Nanobody substitutions against a Staphylococcus aureus acetyltransferase

The target is ribosomal-protein-L7p-serine acetyltransferase from Staphylococcus aureus.

Target sequence: MFGMKVNGQITLKILEAHDTEALFNLVNRSRNSLREWLPWVDAAEQPSDTRAFIKRGLLQFADGNGFQCGIWYEGTLVGVIGLHEINHMHRKTSLGYYLDKQFEGHGIMTQAVEAFDKVLLR

Starting nanobody, numbered sequentially along the chain: QVQLQESGGGLVQAGGSLRLSCAGSGRTSGLNDMAWFRQAPGKEREFVSSIEIYTGYTVYRDSVKGRFTIARDNAANAVYLQMNSLKPEDTAVYYCAAFSAARRKGYWGQGTQVTVSS

In silico complex, binder last:
Amino acid sequence: MFGMKVNGQITLKILEAHDTEALFNLVNRSRNSLREWLPWVDAAEQPSDTRAFIKRGLLQFADGNGFQCGIWYEGTLVGVIGLHEINHMHRKTSLGYYLDKQFEGHGIMTQAVEAFDKVLLR
Amino acid sequence: QVQLQESGGGLVQAGGSLRLSCAGSGRTSGLNDMAWFRQAPGKEREFVSSIEIYTGYTVYRDSVKGRFTIARDNAANAVYLQMNSLKPEDTAVYYCAAFSAARRKGYWGQGTQVTVSS
């Protein structure tokens, strides 16, 4: 298990197959905001599509090419934060994230990004 | 700024094939997915297929599975759509798109017409 407590309310954890239903529910309630920049969101209609996303993230992690963490707020999966492109030759990477609209405005993403940078990108 | 240019559209008989190409230029680093969408007259634009840049994972709308194949040329920042066994209902303007989660932004080409005659 690879994760960390950001504070008493926020935990970041690598997404695993047993998180499939939680992530599927998050995607379902977020589709309108996500479809603007995630092309596959409308094709991800079943939990199996979400499980595939999680498996691809774990494969990226094993290859050193990135990973996807869930953002858990008081035990509820409310977002995802991950690395998408790790270019070791140019010391570059791309940070991608989304957060459930209901949880915006509480500093959750700011704290998650700060913790993510501090531990995972130093 | 990412610029996308589609090519390869045209008129083809039902049962025929076409290969669409999309070349990307500009600030292409940080892109996560490239995709094809299509829009027929009087209809909403719809997803056709996508490919994740780093994993090569592909997604297809059900109505094109087994007939269309998306592929990517990493060196050229290009994506292709091989369309086989074309049907009149595949007639549409096909749009190339690229997406960045980090920038929270999608980029779109101008489209290329595909017309399938019966």

All structures and binding effects described here are computed predictions, not measurements.

1. The candidate p.Asp33Ser+p.Gly106Lys gives a predicted gain and becomes the best design so far. In the binder's CDR1, Ser33 keeps the contact with target Pro39 while shedding a charge beside that nonpolar ring. In CDR3, Gly106 only grazes target Glu36 and Trp37, whereas lysine lies against both and hydrogen-bonds to the Glu36 backbone. Binder Glu52 trades its salt bridge with target Arg56 for a hydrogen bond to target Trp40. Either substitution could be responsible.

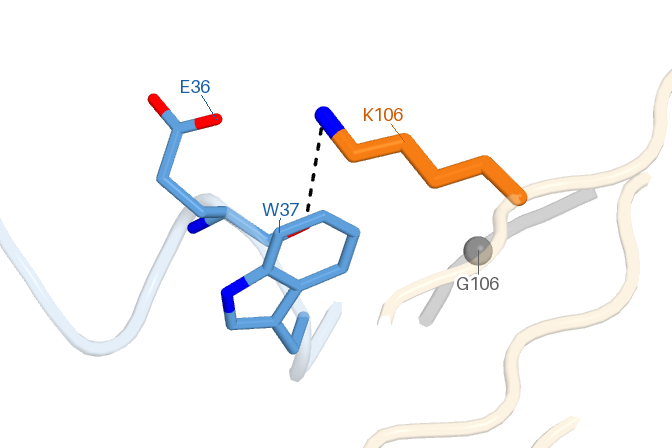
Close-up of p.Gly106Lys with target Glu36 and Trp37, with the old side chain gray, the new one orange and target residues blue. Throughout, dashed lines are the polar contacts of just the one model drawn; the text goes by what most predictions agree on, which may be fewer bonds.

2. With p.Tyr57Leu+p.Ala101His, the result is a predicted loss. Binder Tyr57, in CDR2, rests against target Trp40, Ala52, Phe53 and Arg56 and hydrogen-bonds to the Asp49 backbone, while binder Ala101, in CDR3, just brushes target Trp37. The candidate cannot be placed reliably. Leucine lacks tyrosine's flat ring and hydrogen-bonding group, a plausible cost, though the larger histidine may also contribute.

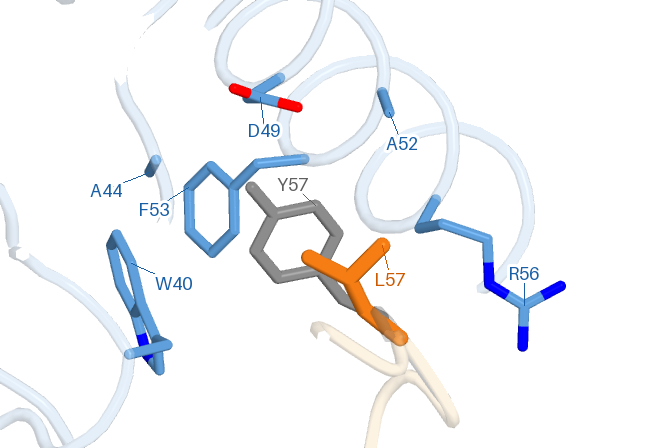
Close-up of p.Tyr57Leu with target Trp40, Ala44, Asp49, Ala52, Phe53 and Arg56.

3. On its own, p.Tyr57Trp brings a large predicted gain and is carried forward. Tryptophan keeps tyrosine's contacts, including a hydrogen bond to the backbone of target Asp49, and adds packing against target Ala44 and Asp49. Binder Ser50 and Val59 also settle against target Pro39 and Ala44, respectively. The indole probably suits this patch because it covers more surface while still offering a hydrogen-bond donor.

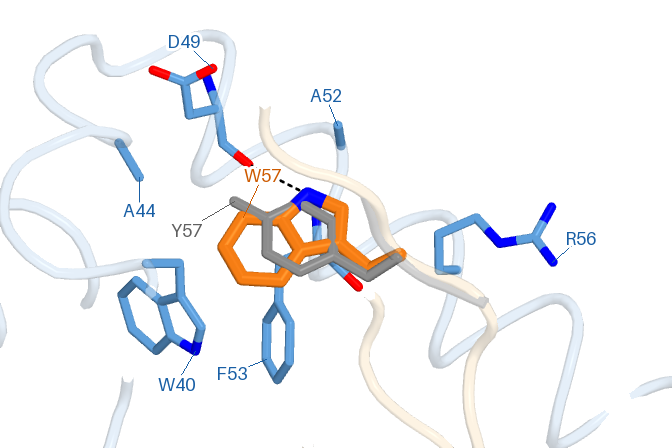
Close-up of p.Tyr57Trp with target Trp40, Ala44, Asp49, Ala52, Phe53 and Arg56.

4. A large predicted loss follows p.Ser50Arg. The binder's small CDR2 serine sits against target Pro39, and with arginine there the model finds no dependable binding arrangement. A long, charged side chain probably has neither room nor a charge partner beside the proline.

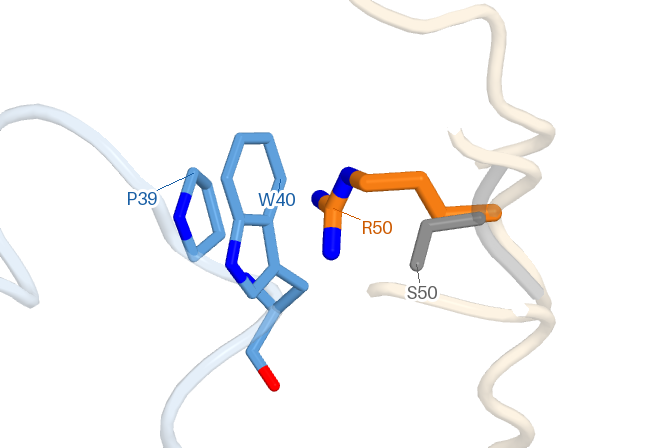
Close-up of p.Ser50Arg with target Pro39 and Trp40.

5. The substitution p.Tyr54Asp produces a large predicted loss. Binder Tyr54, in CDR2, leans on target His84 and Glu85, which aspartate hardly reaches. The nanobody shifts, and binder Ala35 and framework Phe37 leave target Pro39. Binder Glu52 regains its salt bridge with target Arg56, but binder Asp62 ends up near the like-charged target Glu45. Losing the ring and placing an acid near Glu85 are both likely costs.

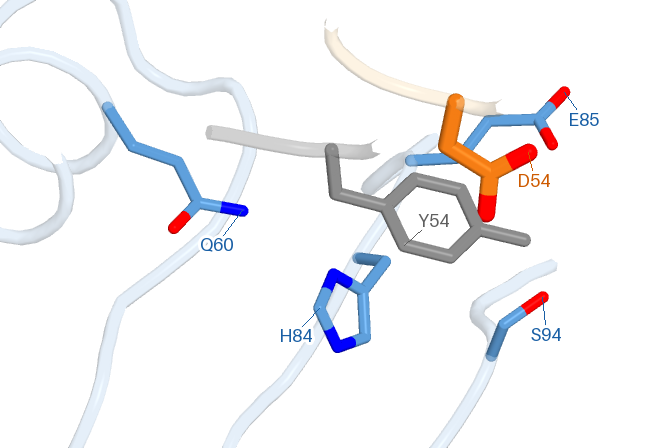
Close-up of p.Tyr54Asp with target Gln60, His84, Glu85 and Ser94.

6. For p.Tyr54Ser+p.Trp57Phe+p.Lys105Leu, the predicted loss is large. Binder Ser54 retains target His84 and forms hydrogen bonds with target Gln60 and Gln68, but lets go of Glu85. Binder Phe57 loses tryptophan's contacts with target Trp40 and Ala44 and its bond to the Asp49 backbone. CDR3 position 105 only skims target Trp37 with either residue. The new polar contacts apparently cannot make up for the reduced aromatic surface, though no substitution is isolated.

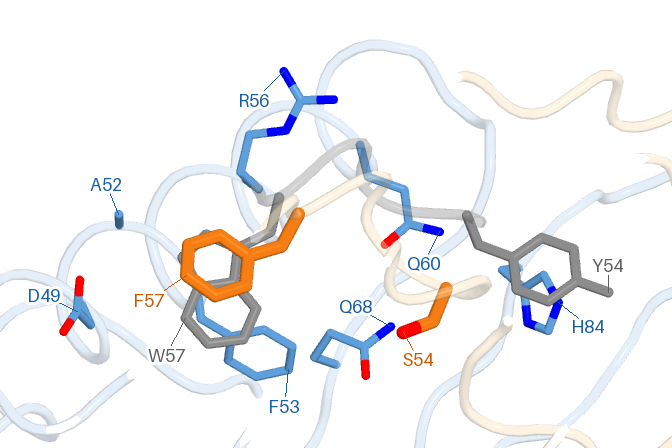
Close-up of p.Trp57Phe and p.Tyr54Ser with target Asp49, Ala52, Phe53, Arg56, Gln60, Gln68 and His84.

7. Combining p.Ser50Arg+p.Tyr54Leu leads to a large predicted loss. The binder residues that meet target Pro39 and the His84–Glu85 pair are both replaced, and the complex is too uncertain to interpret. Arginine at 50 is damaging by itself in candidate 4, so this says little about leucine at 54.

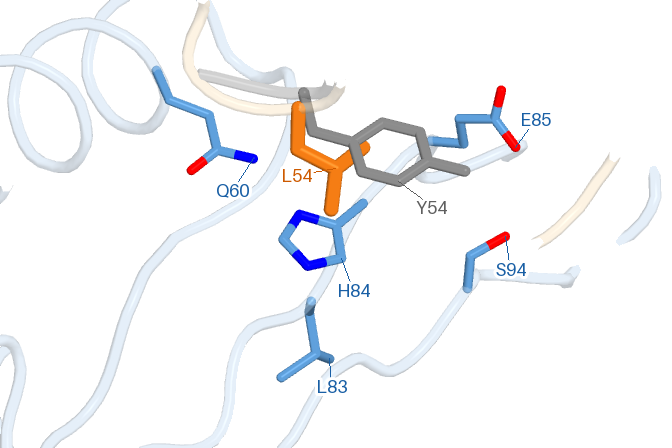
Close-up of p.Tyr54Leu, laid onto the earlier design's pose, with target Gln60, Leu83, His84, Glu85 and Ser94.

8. The candidate p.Thr55Asn+p.Phe99Ile+p.Ala101Ile shows a large predicted loss. Binder Thr55, in CDR2, contacts target Arg56 and Gln68, with a backbone hydrogen bond to Arg56. In CDR3, Phe99 lies against target Trp37 and Pro39, and Ala101 is at the edge of Trp37, Leu38 and Tyr97. No reliable complex emerges. Branched isoleucines may fit poorly against this target loop, but the asparagine could also be at fault.

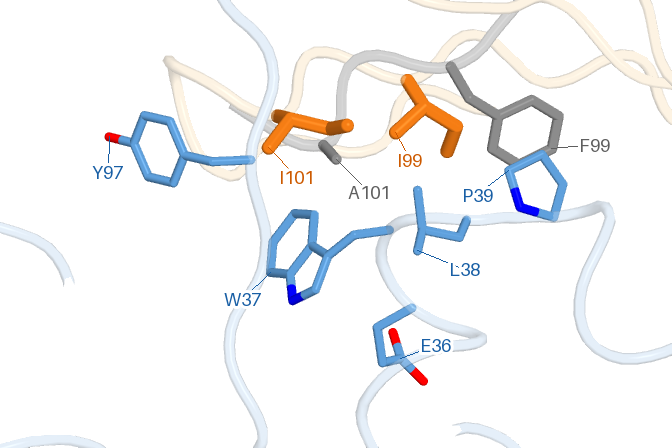
Close-up of p.Phe99Ile and p.Ala101Ile with target Glu36, Trp37, Leu38, Pro39 and Tyr97.

9. Predicted binding is essentially unchanged by p.Lys105Met, which is not kept. Both side chains make only glancing contact with target Trp37, and a new contact between binder Ala102 and target Tyr97 brings no evident benefit. The charge at 105 appears dispensable, which points to the CDR2 substitutions as the likelier problem in candidate 6.

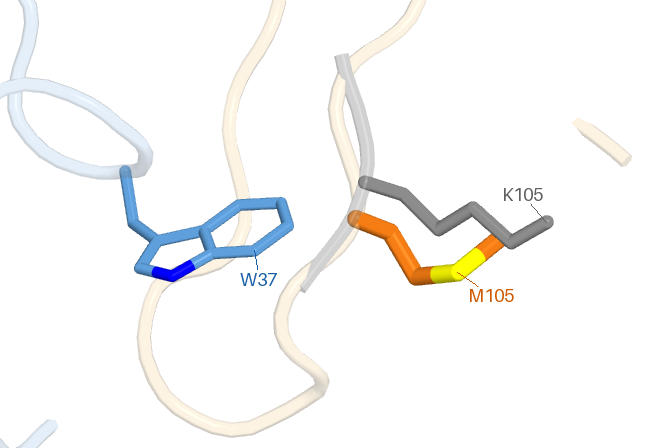
Close-up of p.Lys105Met with target Trp37.

10. A large predicted loss comes with p.Tyr54Arg+p.Val59Ile+p.Arg104Lys. Besides Tyr54, this replaces binder Val59 in CDR2, which nestles against target Trp40, Ala43 and Ala44, and binder Arg104 in CDR3, which lies on target Trp37. The candidate's placement is uncertain. Arginine might be expected to pair with target Glu85, but any such benefit is perhaps outweighed by the missing ring or by crowding at 59.

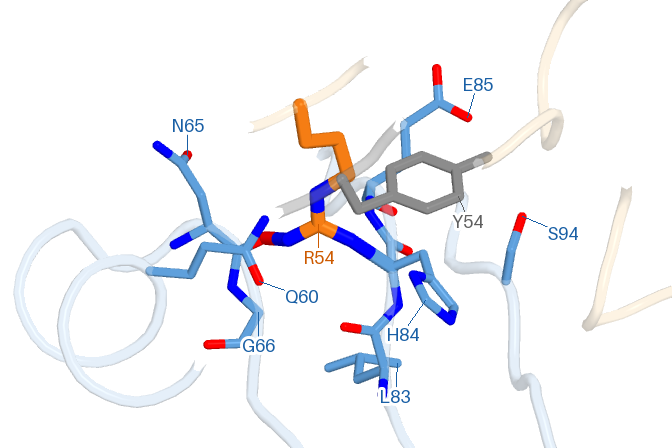
Close-up of p.Tyr54Arg with target Gln60, Asn65, Gly66, Leu83, His84, Glu85 and Ser94.

11. The set p.Ser50Trp+p.Gly56Ser+p.Arg104Met also incurs a large predicted loss. Beforehand, binder Ser50 meets target Pro39, binder Gly56 in CDR2 grazes target Arg56, and binder Arg104 meets target Trp37. Afterwards there is no trustworthy arrangement to inspect. Tryptophan is bulky like arginine but uncharged, so limited space at 50 would fit both results, although the other substitutions cloud the comparison.

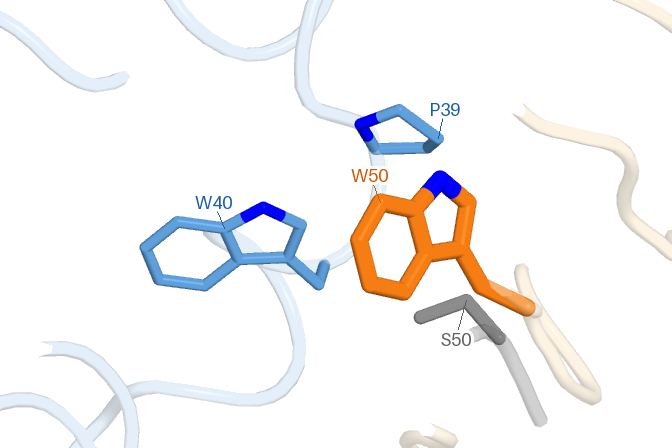
Close-up of p.Ser50Trp with target Pro39 and Trp40.

12. The single substitution p.Thr55Arg yields a predicted loss. Arginine gives up threonine's contacts with target Arg56 and Gln68 and lies against target His84 instead. The nanobody moves, gaining some contacts but pulling its Ala35 and Phe37 off target Pro39 and its framework Phe47 off target Trp40. A long cation may be hard to accommodate beside the target's own Arg56.

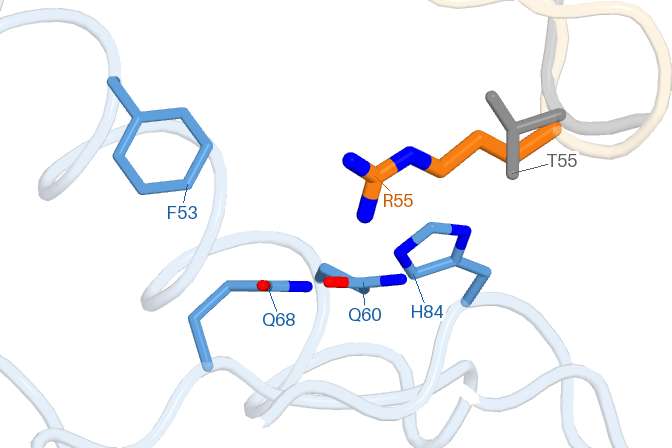
Close-up of p.Thr55Arg, with the old binder laid onto the new pose, showing target Phe53, Gln60, Gln68 and His84.

13. With p.Asn32Val+p.Trp57Ala+p.Phe99Leu, the model predicts a large loss. Binder Asn32, in CDR1, is marginal to target Trp37 and Leu38, whereas binder Trp57 and Phe99 both make substantial contact. The new complex is poorly defined. Alanine can cover little of the Trp57 patch, making it the leading suspect, though leucine also removes a ring from beside target Trp37 and Pro39.

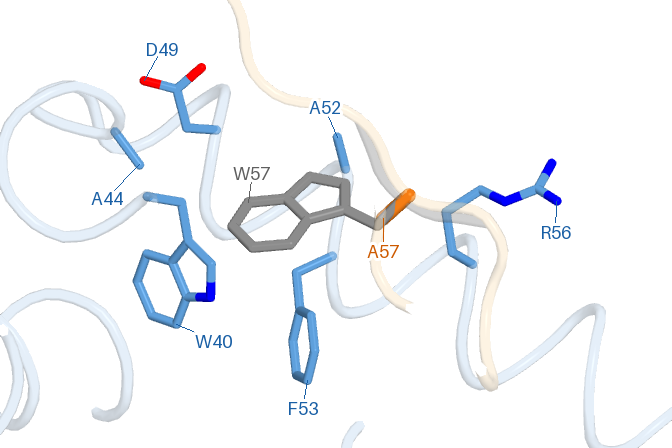
Close-up of p.Trp57Ala, laid onto the earlier design's pose, with target Trp40, Ala44, Asp49, Ala52, Phe53 and Arg56.

14. The outcome of p.Ala35Leu+p.Tyr54Thr+p.Phe99Tyr is a large predicted loss. Binder Ala35, in CDR1, and Phe99 both touch target Pro39, and both grow, while position 54 loses its ring beside target His84. The nanobody cannot be positioned with confidence, so crowding around the proline and lost packing at 54 remain competing explanations.

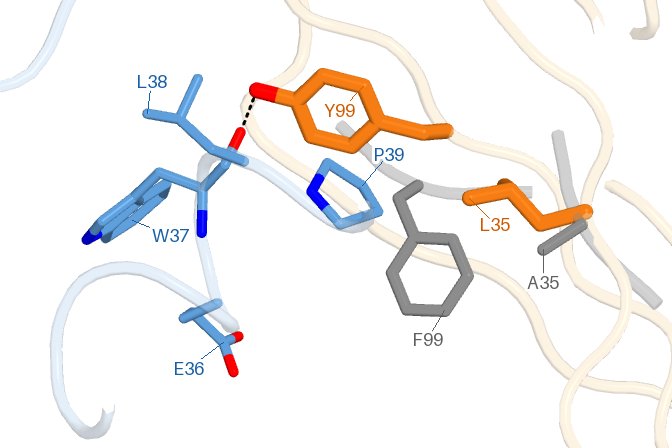
Close-up of p.Phe99Tyr and p.Ala35Leu with target Glu36, Trp37, Leu38 and Pro39.

15. Neither a predicted gain nor a loss results from p.Gly56Trp+p.Arg104Phe, and the best design so far stands. Binder Trp56 has no more hold on target Arg56 than glycine does, and binder Phe104 simply takes over arginine's contact with target Trp37. Both positions seem permissive, which strengthens the case against Trp50 in candidate 11.

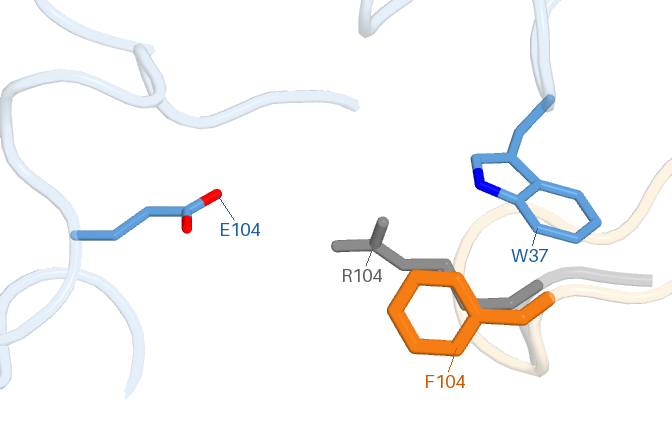
Close-up of p.Arg104Phe with target Trp37 and Glu104.

16. The substitution p.Asn32Ser leaves predicted binding about level and is not adopted. Asparagine's faint contact with target Trp37 and Leu38 disappears with the shorter serine. Binder Lys106 also loses its contacts with target Glu36 and Trp37, suggesting that this edge of the interface contributes little here.

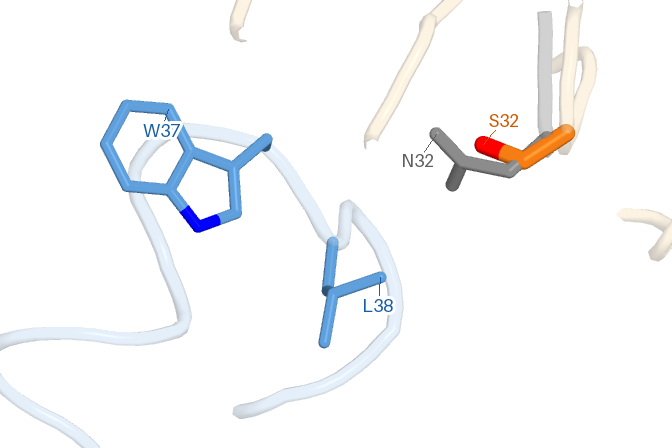
Close-up of p.Asn32Ser with target Trp37 and Leu38.

17. The candidate p.Ser33Phe+p.Glu52Asp+p.Phe99Asn delivers a predicted gain and becomes the best design so far. Where binder Ser33 touches only target Pro39, phenylalanine spans Leu38, Pro39 and Trp40. Binder Asn99 keeps the contacts with target Trp37 and Pro39 and adds a hydrogen bond to the Trp37 backbone. In CDR2, the shorter Asp52 loses the bond to target Trp40 and merely grazes target Phe53. The ring at 33 and the amide at 99 may complement each other on this loop, but their effects are not separated.

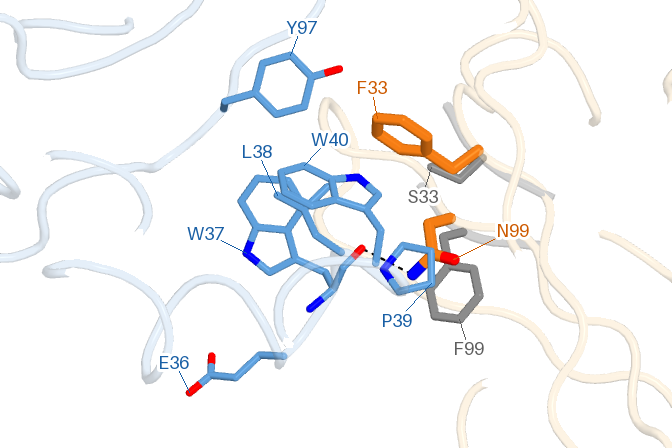
Close-up of p.Phe99Asn and p.Ser33Phe with target Glu36, Trp37, Leu38, Pro39, Trp40 and Tyr97.

18. Adding p.Asn32Val+p.Thr55Trp+p.Asn99Asp causes a large predicted loss. Binder Asn32 has no stable contact to lose, but Thr55 sits against target Arg56 and Gln60, and Asn99 bonds to the target Trp37 backbone. No convincing complex is found. Aspartate lacks asparagine's side-chain donor and introduces a charge, while tryptophan may be too large at 55; either could explain the result.

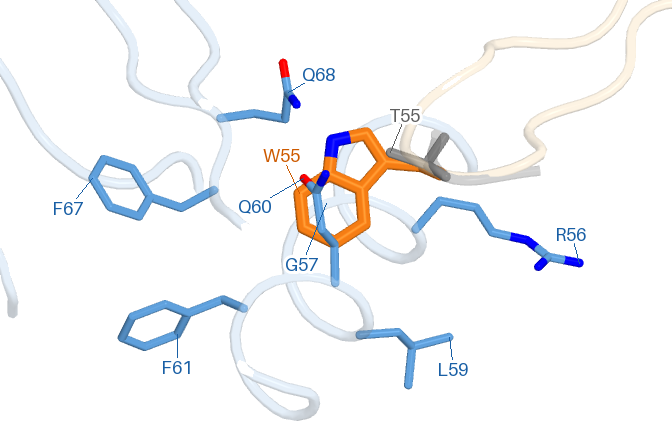
Close-up of p.Thr55Trp, laid onto the earlier design's pose, with target Arg56, Gly57, Leu59, Gln60, Phe61, Phe67 and Gln68.

19. For p.Val59Phe+p.Asn99Gln, a large loss is predicted. The candidate has no well-defined placement, so the reasons are tentative. Phenylalanine may overfill valine's space against target Trp40, Ala43 and Ala44. Glutamine keeps the amide, but its extra length could misalign the bond to the target Trp37 backbone.

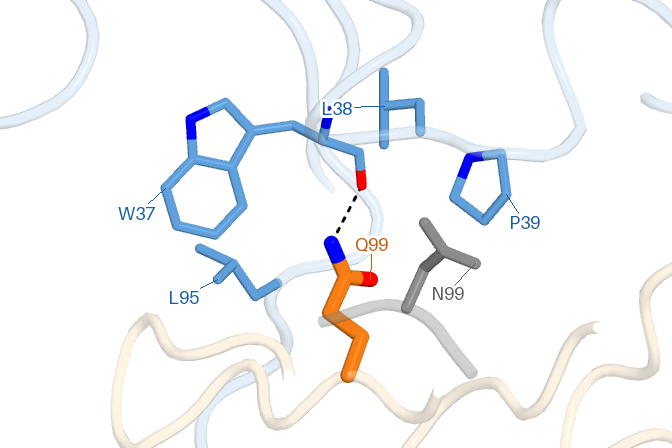
Close-up of p.Asn99Gln with target Trp37, Leu38, Pro39 and Leu95.

The best design overall is candidate 17, carrying p.Asp33Phe+p.Glu52Asp+p.Tyr57Trp+p.Phe99Asn+p.Gly106Lys relative to the start. It shows a large predicted gain over the starting nanobody, with moderate confidence in the modelled interface.

Final sequence: QVQLQESGGGLVQAGGSLRLSCAGSGRTSGLNFMAWFRQAPGKEREFVSSIDIYTGWTVYRDSVKGRFTIARDNAANAVYLQMNSLKPEDTAVYYCAANSAARRKKYWGQGTQVTVSS

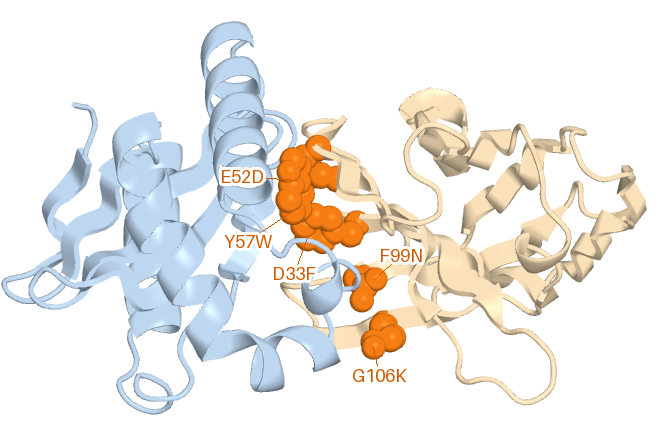
The whole final complex, with the target pale blue, the binder pale orange and side chains that differ from the start as orange spheres.

The predictions favor a binder that encloses the target's Trp37–Trp40 loop and covers the neighboring helical surface. The clearest preference is for tryptophan at binder position 57, which reaches from target Trp40 and Ala44 to Arg56 and hydrogen-bonds to the Asp49 backbone. Around the loop, they favor aromatic Phe33 together with the short amide of Asn99, a pairing supported only alongside Asp52. Binder Ala35, Phe37 and Phe47 complete the nonpolar contact with target Pro39.

They also favor keeping a small residue at binder position 50, tyrosine at 54 against target His84, and compact Thr55 and Val59, although 59 is never varied alone. Binder positions 32, 56, 104 and 105 tolerate some change without predicted benefit, and the contribution of Lys106 is uncertain. The substitutions most clearly to avoid are arginine at 50 or 55 and aspartate at 54. Combinations that shrink position 57, or enlarge 35 or 59, are also predicted to bind less well.